The target was replication initiator protein A from Sneathia, possibly a single domain of it.

Target sequence: MLLLYEPYYQLPKNLFEMRRKGQLSLTAFDVIILFIDRYRISNFIDKKSGKVYIIYTIENLMKDLNIKNRNVLIKAINELEEKALIEKQRGYNKPTKYYIL

Starting minibinder sequence: NEILEAVANSPIFQKFKRLLKKIFEKQGLPETLFEDSVAHLLNIMAEEGEEEFMDQFYRNALKIMGVPPSKSVSLAELAKLFDKKFAEVEAQ

Folding the sequences together gives this model.
């Protein structure tokens, strides 16, 4: 396997610095990297704000990160929101919309 | 819901799903993204109605085919574009 010829995720340098300095948990770091990957190709736009958003169910986040505890992911997502890296829009019986800030 | 099932099983939506899945496969994108994307489009139909669904459906369809969003495209044209793009992607 030739590593430099494999597909890659986008890694903003400021996010890596936050992780390295202990300012962002490892799980939250993994989550935002996956969010950026979906954001890169998202075709969903909120009509009111004109902002692009992504959809990522908790079930599929658990699958993609091989995490078996839902609360671990919920905590990580809340961390990202608290640090103003994302905004989430929840609706009753609706999938959560995520905006990368 | 009979309306959601009719949309989900319609030929045009099936062509869209087939094309989207093939594009995601060729780009190395995960099946979970395909699942979440399709489910969300159908949820828009259920929660926001046909007009919003068609708007989002067209926007998504034109983008995955590389067609500018300002271009006016009929449903018959869209079906042909789906078939053409699918053949192009499959040949890659």
């Amino acid at each position: 396997m030739l590593l430099l010829y494999e597909p890659y995720y986008q890694l903003p340098k400021n996010l890596f610095e936050m992780r390295r300095k202990g300012q962002l948990s490892l799980t939250a770091f993994d989550v935002i990297i996956l969010f950026i990957d979906r954001y890169r190709i998202s075709n969903f736009i909120d009509k009111k704000s004109g902002k692009v958003y992504i959809i990522y169910t908790i079930e599929n986040l658990m699958k993609d990160l091989n995490i078996k505890n839902r609360n671990v992911l919920i905590k990580a997502i809340n961390e990202l929101e608290e640090k103003a890296l994302i905004e989430k829009q929840r609706g009753y019986n609706k999938p959560t919309k995520y905006y990368i800030l | 819901n009979e309306i959601l099932e009719a949309v989900a099983n319609s030929p045009i939506f099936q062509k869209f799903k087939r094309l989207l899945k093939k594009i995601f496969e060729k780009q190395g994108l995960p099946e979970t993204l395909f699942e979440d994307s399709v489910a969300h489009l159908l949820n828009i139909m259920a929660e926001e109605g046909e007009e919003e669904f068609m708007d989002q459906f067209y926007r998504n369809a034109l983008k995955i085919m590389g067609v500018p969003p300002s271009k006016s495209v009929s449903l018959a044209e869209l079906a042909k574009l789906f078939d053409k793009k699918f053949a192009e992607v499959e040949a890659q």

Every structure and every effect on binding described here came from computation rather than from laboratory measurement.

## Candidate 1: Positions 36, 41 and 59

The binder edits were Asp36→Asn, Leu41→Ile and Arg59→Gln. On helix 3, Asp36 had formed a salt bridge with the target's Arg38 and hydrogen bonds with its Thr57 and Asn60, while Leu41 lay against target Phe44. Arg59, on helix 4, had rested on target Ile45.

Predicted affinity decreased sharply, and no reliable binding arrangement emerged. Asparagine has aspartate's shape without its charge, so loss of the salt bridge was a plausible cause, though the edits could not be separated.

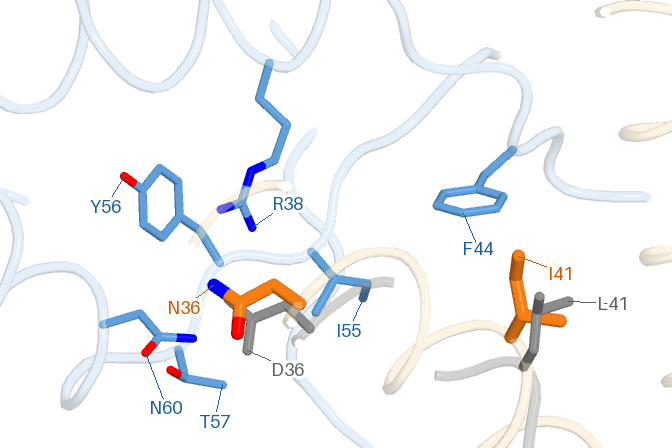
Asp36→Asn and Leu41→Ile near target Arg38, Phe44, Thr57 and Asn60, with old side chains gray, new ones orange and target residues blue. Each close-up shows one of several predicted models, with close polar atoms joined by dashes; only those that persist from model to model count as bonds in the text.

## Candidate 2: Positions 35, 41, 60 and 63

Glu35→Ala and Leu41→Ile on helix 3 were combined with Asn60→Arg and Lys63→Leu on helix 4. Glu35 had only grazed the target, and Leu41 had touched its Phe44. The binder's Asn60 and Lys63 had both hydrogen-bonded to target Asn43, with Lys63 also reaching the backbone of target Ser42.

The set was predicted to destabilize the complex severely, leaving the binder's placement uncertain. Leucine's side chain cannot donate hydrogen bonds and arginine is much longer than asparagine, so the fit to this target loop may have suffered.

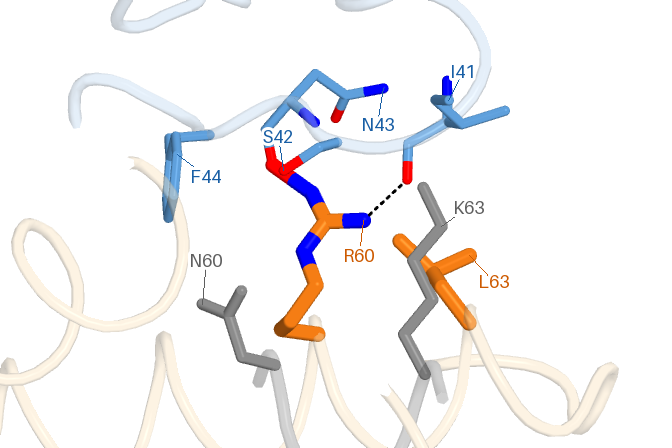
Asn60→Arg and Lys63→Leu beside target residues Ile41 through Phe44.

## Candidate 3: Position 48

Glu48→Gln removed a charge from a helix 3 residue that had no persistent contact with the target.

Predicted affinity was essentially unchanged, and the parent was kept. Glutamine made no lasting contact either, suggesting that this charge mattered little.

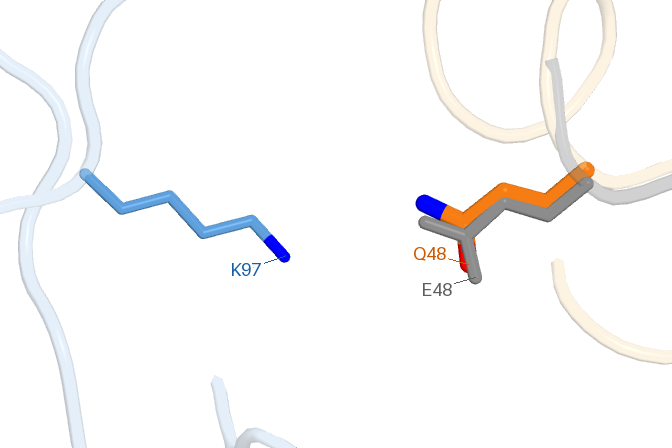
Glu48→Gln with target Lys97.

## Candidate 4: Position 40

His40→Asp replaced a helix 3 ring that had nestled against the target's Phe44, Tyr53 and Ile55 and hydrogen-bonded to Tyr53.

This edit alone brought a large decrease in predicted affinity, with no dependable model of the complex. The patch was largely hydrophobic, and a carboxylate buried there would probably give up its water for little in return.

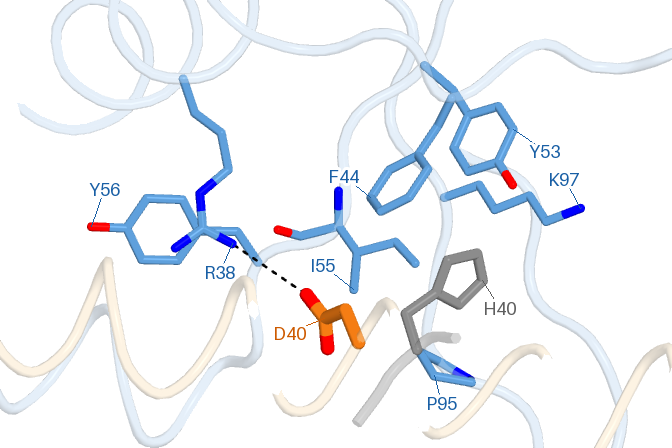
His40→Asp among target residues including Phe44, Tyr53 and Ile55.

## Candidate 5: Position 37

Ser37→Arg put a long, charged side chain on helix 3, where serine had touched target Phe44.

The predicted stability of the complex stayed about level, and the edit was not retained. Arginine kept the Phe44 contact and hydrogen-bonded to the backbone of target Ile41, and binder Ile44 also settled against Phe44. However, binder Thr32 lost a hydrogen bond to target Arg38, which may have offset the gains.

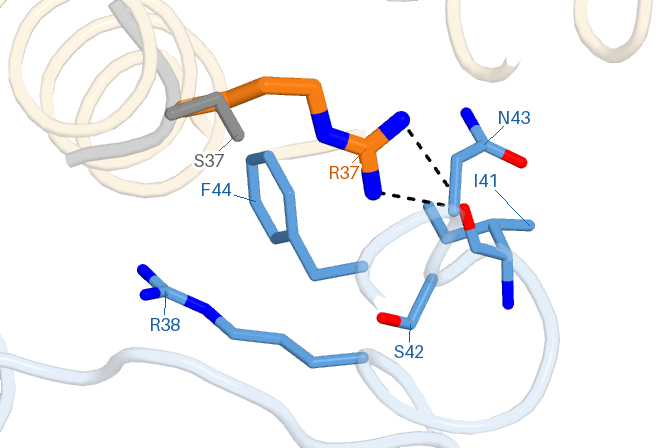
Ser37→Arg near target Arg38, Ile41 and Phe44.

## Candidate 6: Position 44

Ile44→Phe enlarged a helix 3 residue that had only brushed target Tyr53.

Predicted affinity decreased, even though the new ring lay against the target's Phe44. The contacts did not explain the loss; an added aromatic contact was no guarantee of a better fit.

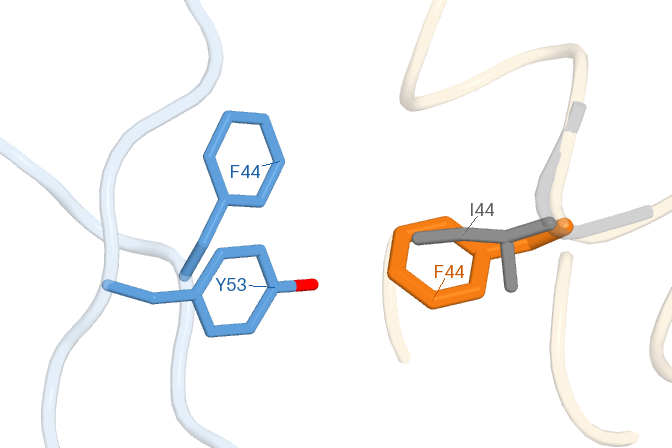
Ile44→Phe beside target Phe44 and Tyr53.

## Candidate 7: Positions 36, 44 and 52

Asp36→Asn was combined with Ile44→Ala and Glu52→Lys. Asp36 had engaged the target's Arg38, Thr57 and Asn60, Ile44 had skimmed its Tyr53, and Glu52, on helix 4, had formed a salt bridge with its Lys47.

These edits were predicted to destabilize the complex greatly, and the binder found no well-defined position. Neutralizing residue 36 was again suspect, as was placing a lysine opposite target Lys47.

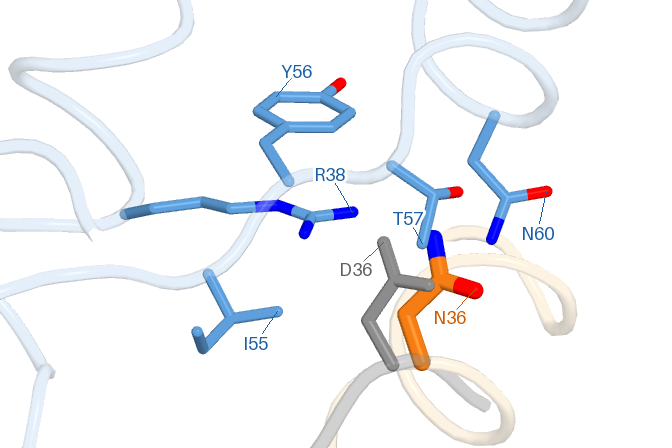
Asp36→Asn, overlaid on the parent's pose, near target Arg38, Thr57 and Asn60.

## Candidate 8: Positions 40, 52, 59 and 60

The edits were His40→Ala, Glu52→Ala, Arg59→Lys and Asn60→Glu. His40 had occupied the target's Phe44–Tyr53–Ile55 patch. On helix 4, Glu52 had paired with target Lys47, Arg59 had leaned on target Ile45, and Asn60 had hydrogen-bonded to the side chain and backbone of target Asn43.

Predicted affinity increased, and this candidate became the parent. Ala40 still touched Phe44 and Ile55, and Glu60 kept a hydrogen bond to Asn43, while Ala52 and Lys59 made little contact. Elsewhere, binder Glu47 gained salt bridges with the target's Lys94 and Lys97, and binder Ile44 met Phe44, although binder Leu29 and Leu33 left target Ile41. The new contacts may have outweighed the losses, but no single edit could be credited. That alanine was tolerated at position 40 suggested that aspartate's charge, more than its size, had been the problem.

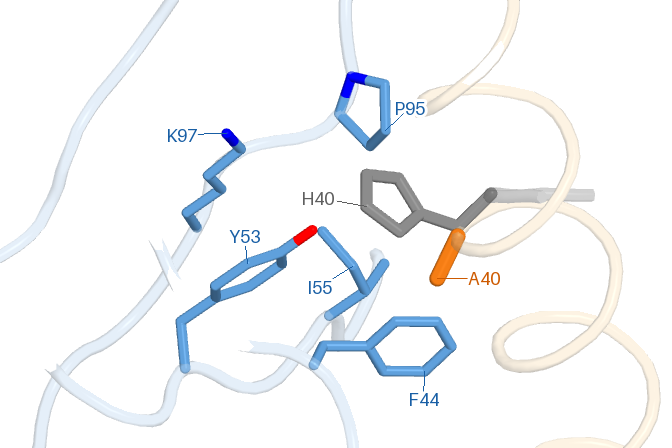
His40→Ala facing target Phe44, Tyr53 and Ile55.

## Candidate 9: Positions 44, 47 and 60

Ile44→Ala, Glu47→Phe and Glu60→Asn were made together. In the new parent, Ile44 had contacted target Phe44, Glu47 had paired with the target's Lys94 and Lys97, and Glu60 had hydrogen-bonded to target Asn43.

A steep decrease in predicted affinity followed, without a credible bound structure. Asn60 had been accommodated in the starting design, so the likelier causes were the lost charge at position 47 and the reduced packing at position 44.

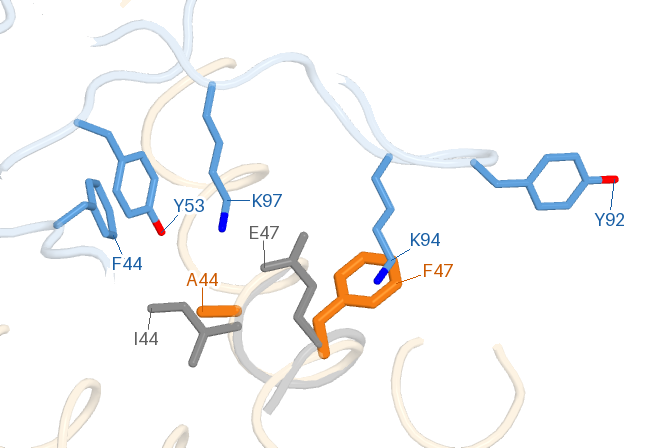
Glu47→Phe and Ile44→Ala, overlaid on the parent's pose, near target Phe44, Tyr53, Lys94 and Lys97.

## Candidate 10: Positions 33, 43 and 47

Helix 3 received Leu33→Ile, Asn43→Asp and Glu47→Lys. Leu33 had lain against target Arg38, the binder's Asn43 against target Pro95, and Glu47 near the target's Lys94 and Lys97.

The combination was predicted to be strongly destabilizing, and the binding mode was unresolved. Charge reversal at position 47 could have turned attraction to the lysines into repulsion, although the other edits may have contributed.

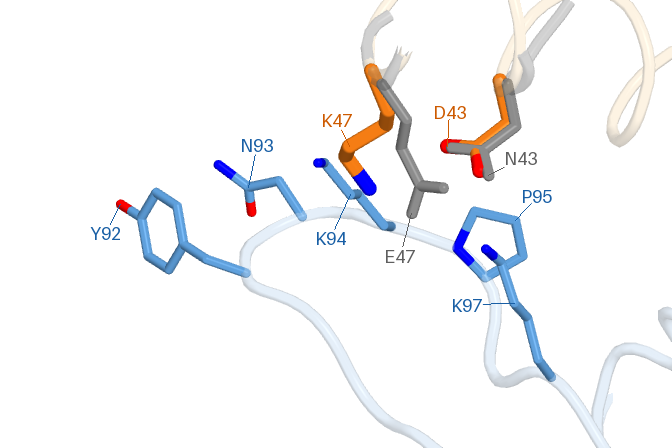
Glu47→Lys and Asn43→Asp, overlaid on the parent's pose, near target Lys94, Pro95 and Lys97.

## Candidate 11: Position 47

Glu47→Asp shortened the side chain that had formed salt bridges with the target's Lys94 and Lys97.

There was no appreciable change in predicted affinity, so the parent stood. Aspartate kept both salt bridges, presumably because the flexible lysines could adjust to its shorter reach.

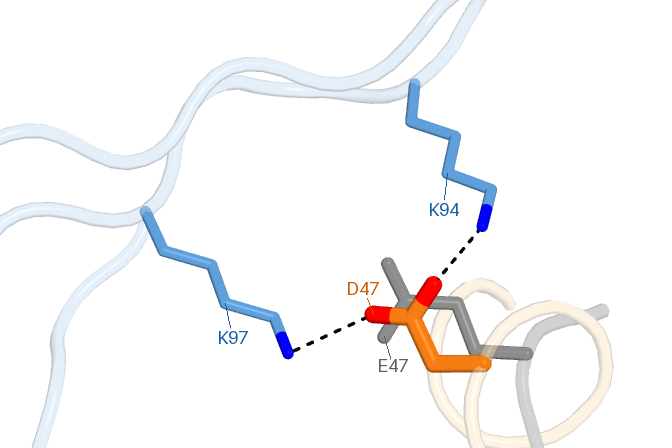
Glu47→Asp with target Lys94 and Lys97.

## Candidate 12: Position 40

Ala40→His restored the original residue where alanine had touched the target's Phe44 and Ile55.

The edit was predicted to stabilize the complex and was carried forward. Histidine regained its packing and hydrogen bond with target Tyr53, and binder Lys59 bonded to the backbone of target Asn43, while binder Glu47 lost its salt bridges. A ring able both to cover the patch and to bond to the tyrosine probably suited this site better than a methyl group. Candidate 8 had apparently gained in spite of its alanine here.

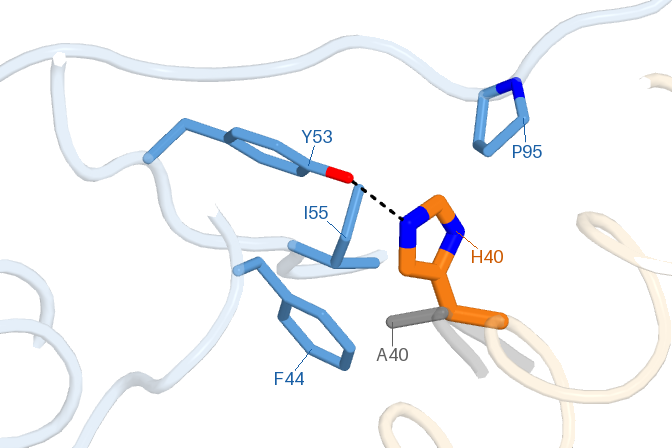
Ala40→His against target Phe44, Tyr53 and Ile55.

## Candidate 13: Positions 29, 35, 43 and 52

This candidate carried Leu29→Glu, Glu35→Ser, Asn43→Gly and Ala52→Arg. Leu29, in a loop, had lightly touched the target's Arg40 and Ile41. Glu35 had hydrogen-bonded to target Asn60, the binder's Asn43 had rested on target Pro95, and Ala52 had grazed target Lys47.

Predicted affinity decreased markedly. Ser35 kept the hydrogen bond, but Gly43 lost contact. Glu29 formed a salt bridge with Arg40 yet sat close to target Asp37, and Arg52 pressed against Lys47. Binder residues 59 and 60 also lost their hydrogen bonds to target Asn43. Repulsion between like charges, perhaps compounded by a helix-weakening glycine, offered a reasonable explanation.

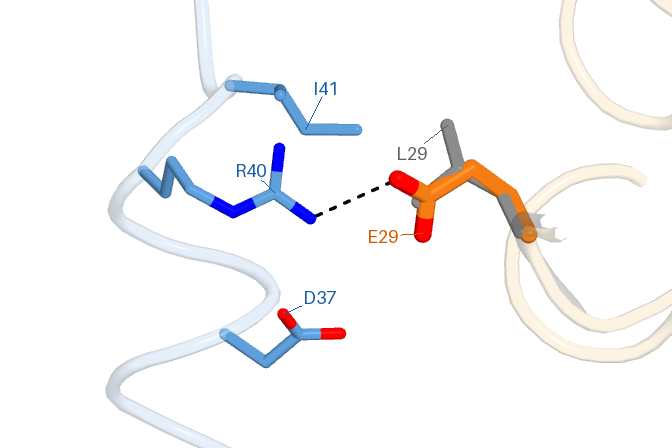
Leu29→Glu near target Asp37, Arg40 and Ile41.

## Candidate 14: Positions 27, 60 and 79

Gln27→Tyr on helix 2 and Ala79→Lys on helix 5 accompanied Glu60→Asn. Neither Gln27 nor Ala79 had made sustained contact with the target, whereas Glu60 had hydrogen-bonded to its Asn43.

Predicted affinity increased greatly, making this the new parent. Binder Asn60 bonded to the backbone of target Asn43 and lay against target Phe44. Binder Leu41 regained contact with Phe44, Glu47 recovered its salt bridge with target Lys94, and Gln56 moved its hydrogen bond from the backbone of target Asn43 to that of Ile45.

Unlike glutamate, asparagine can donate as well as accept hydrogen bonds, which may have suited this loop. It could not take sole credit, however: it had not rescued candidate 9, and Tyr27 and Lys79, though still without steady target contacts, might have acted through the binder's fold.

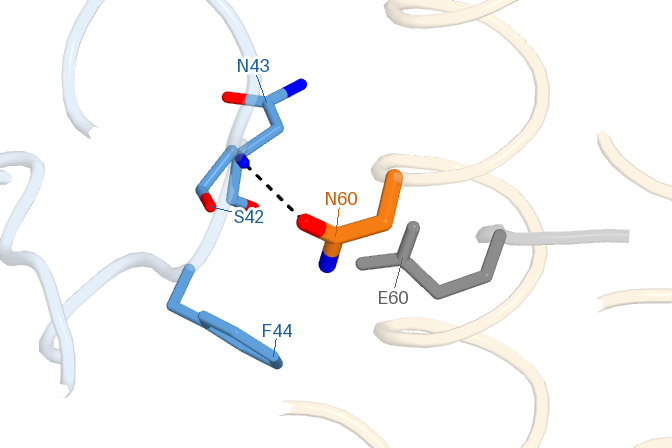
Glu60→Asn beside target Ser42, Asn43 and Phe44.

## Candidate 15: Positions 32, 36, 56 and 86

The edits were Thr32→Asp, Asp36→Glu, Gln56→Lys and Phe86→Met. Thr32, on helix 3, had hydrogen-bonded to the target's Arg38, Asn60 and Asp64, alongside Asp36 and its salt bridge with Arg38. Gln56 had engaged the target's Phe44 and Ile45, while Phe86, on helix 5, had made no regular contact.

Together they were predicted to destabilize the complex substantially, and no trustworthy pose was obtained. An aspartate near target Asp64 and a longer side chain at position 36 could each have disturbed this polar network.

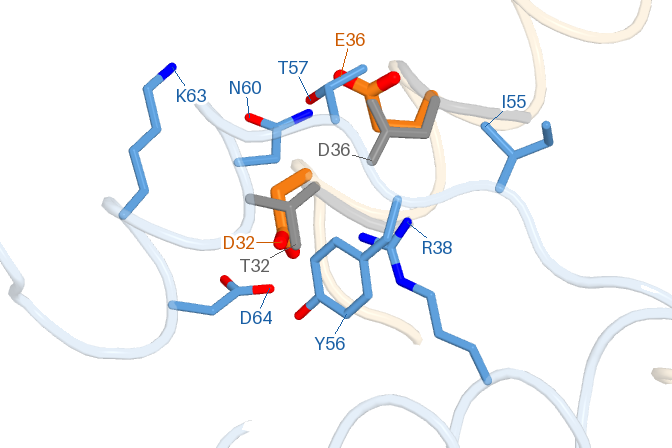
Asp36→Glu and Thr32→Asp, overlaid on the parent's pose, near target Arg38, Thr57, Asn60 and Asp64.

## Candidate 16: Position 36

Asp36→Glu, now alone, added a methylene group to the residue that had linked the target's Arg38, Thr57 and Asn60.

The decrease in predicted affinity was large. Glutamate retained the salt bridge and hydrogen bonds, but neighboring binder Thr32 lost its backbone hydrogen bonds to target Arg38 and Asn60, and its packing against target Lys63. The extra length probably pushed this end of helix 3 out of place. Unlike position 47, this site appeared to need the right length as well as the right charge.

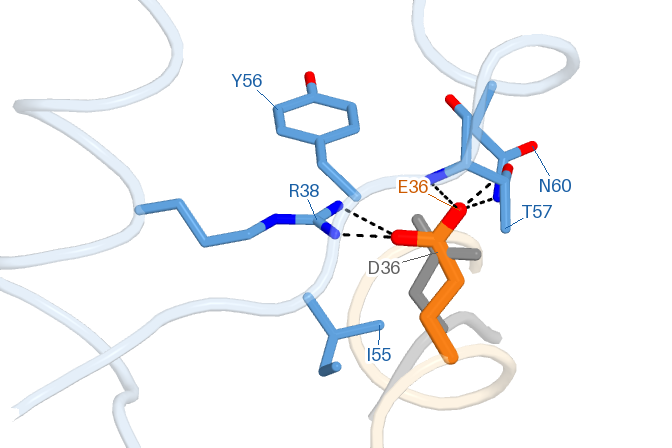
Asp36→Glu among target Arg38, Tyr56, Thr57 and Asn60.

## Candidate 17: Positions 41, 48, 59 and 63

Leu41→Gln and Glu48→Asp were joined by Lys59→Thr and Lys63→Pro. Leu41 had contacted target Phe44, and Glu48 had just reached target Lys47. The backbone of Lys59 had bonded to target Asn43, while the binder's Lys63 had stretched along target residues 41 to 43, hydrogen-bonding to the backbone of Tyr39 and Ser42.

Predicted affinity decreased considerably. Gln41 still touched Phe44 and Thr59 met target Ile45, but Asp48 and Pro63 had no stable contacts, and binder Lys71 lost its hydrogen bond to the backbone of target Gly50. Proline was the leading suspect, since it removed the lysine's hydrogen bonds and could distort helix 4, but its effect was not isolated.

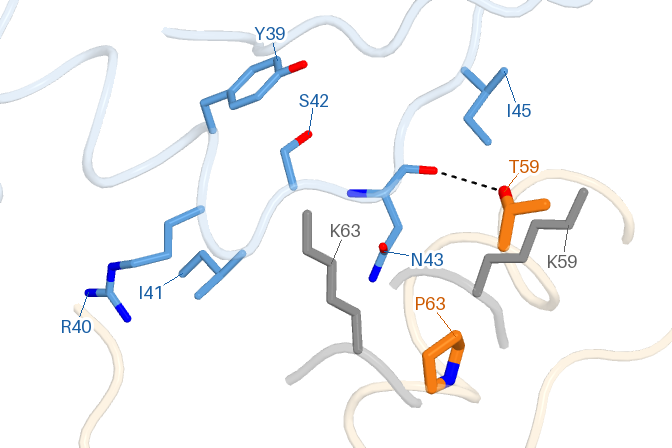
Lys63→Pro and Lys59→Thr along target residues Tyr39 through Asn43 and Ile45.

## Candidate 18: Positions 36, 47, 56 and 63

Asp36→Leu, Glu47→Tyr, Gln56→Phe and Lys63→Asp all altered polar contacts. Asp36 and Glu47 had formed salt bridges with the target's Arg38 and Lys94, respectively. Gln56 had bonded to the backbone of target Ile45, and binder Lys63 to that of target Tyr39 and Ser42.

Severe destabilization of the complex was predicted, with no convincing placement of the binder. Both salt bridges had become impossible, and neither phenylalanine nor aspartate could replace the hydrogen bond donors on helix 4, so the damage was probably shared.

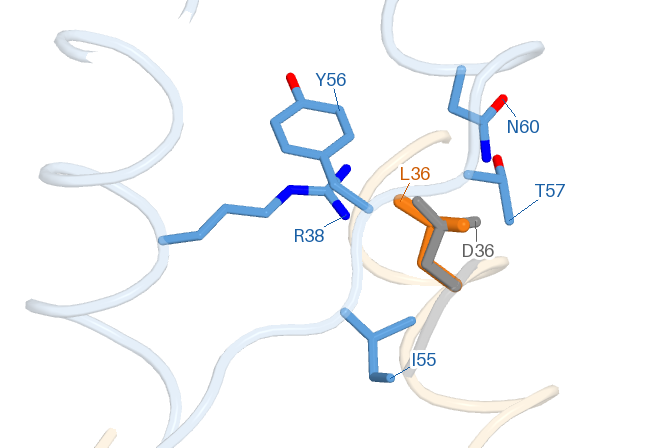
Asp36→Leu, overlaid on the parent's pose, near target Arg38, Thr57 and Asn60.

## The resulting design

Candidate 14 was the best design overall, with a confidently modelled interface and a predicted affinity far above that of the starting binder.

Final sequence: NEILEAVANSPIFQKFKRLLKKIFEKYGLPETLFEDSVAHLLNIMAEEGEEAFMDQFYKNALKIMGVPPSKSVSLAELKKLFDKKFAEVEAQ

It differed from the start by Gln27→Tyr, Glu52→Ala, Arg59→Lys and Ala79→Lys, as His40 and Asn60 had been restored along the way. These edits offered little direct contact, so their benefit may have come from how the binder folded or sat on the target.

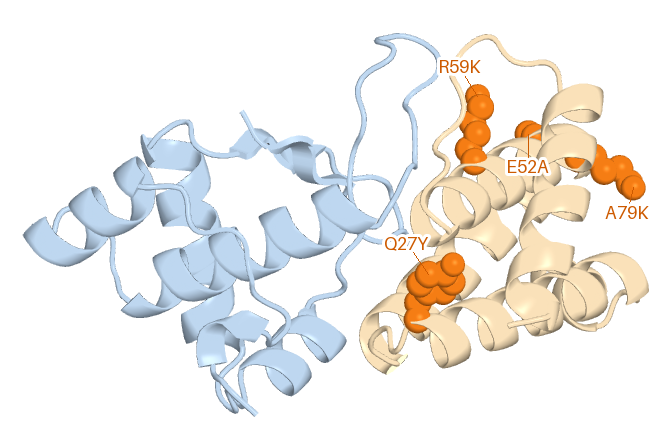
The final complex, with the target pale blue, the binder pale orange and the side chains that differ from the start shown as orange spheres.

## What the predictions favored

On binder helix 3, the predictions favored a short acidic side chain at position 36, facing the target's Arg38, Thr57 and Asn60, with Thr32 bonding alongside. They preferred histidine at position 40 for the target's Phe44–Tyr53–Ile55 patch, and accepted either acidic residue at position 47, near target Lys94. Binder Leu29, Leu33 and Leu41 supplied nonpolar packing against the target's Ile41 and Phe44. On helix 4, the best model used side chains that donate hydrogen bonds, Gln56, Asn60 and Lys63, along the exposed backbone of target residues 39 to 45.

The clearest edits to avoid, each unfavorable on its own in the predictions, were glutamate at binder position 36, aspartate at 40 and phenylalanine at 44. Combined edits also argued, less conclusively, against removing the negative charge at 36 or 47, replacing the binder's Lys63, or placing a positive charge at 52, opposite target Lys47.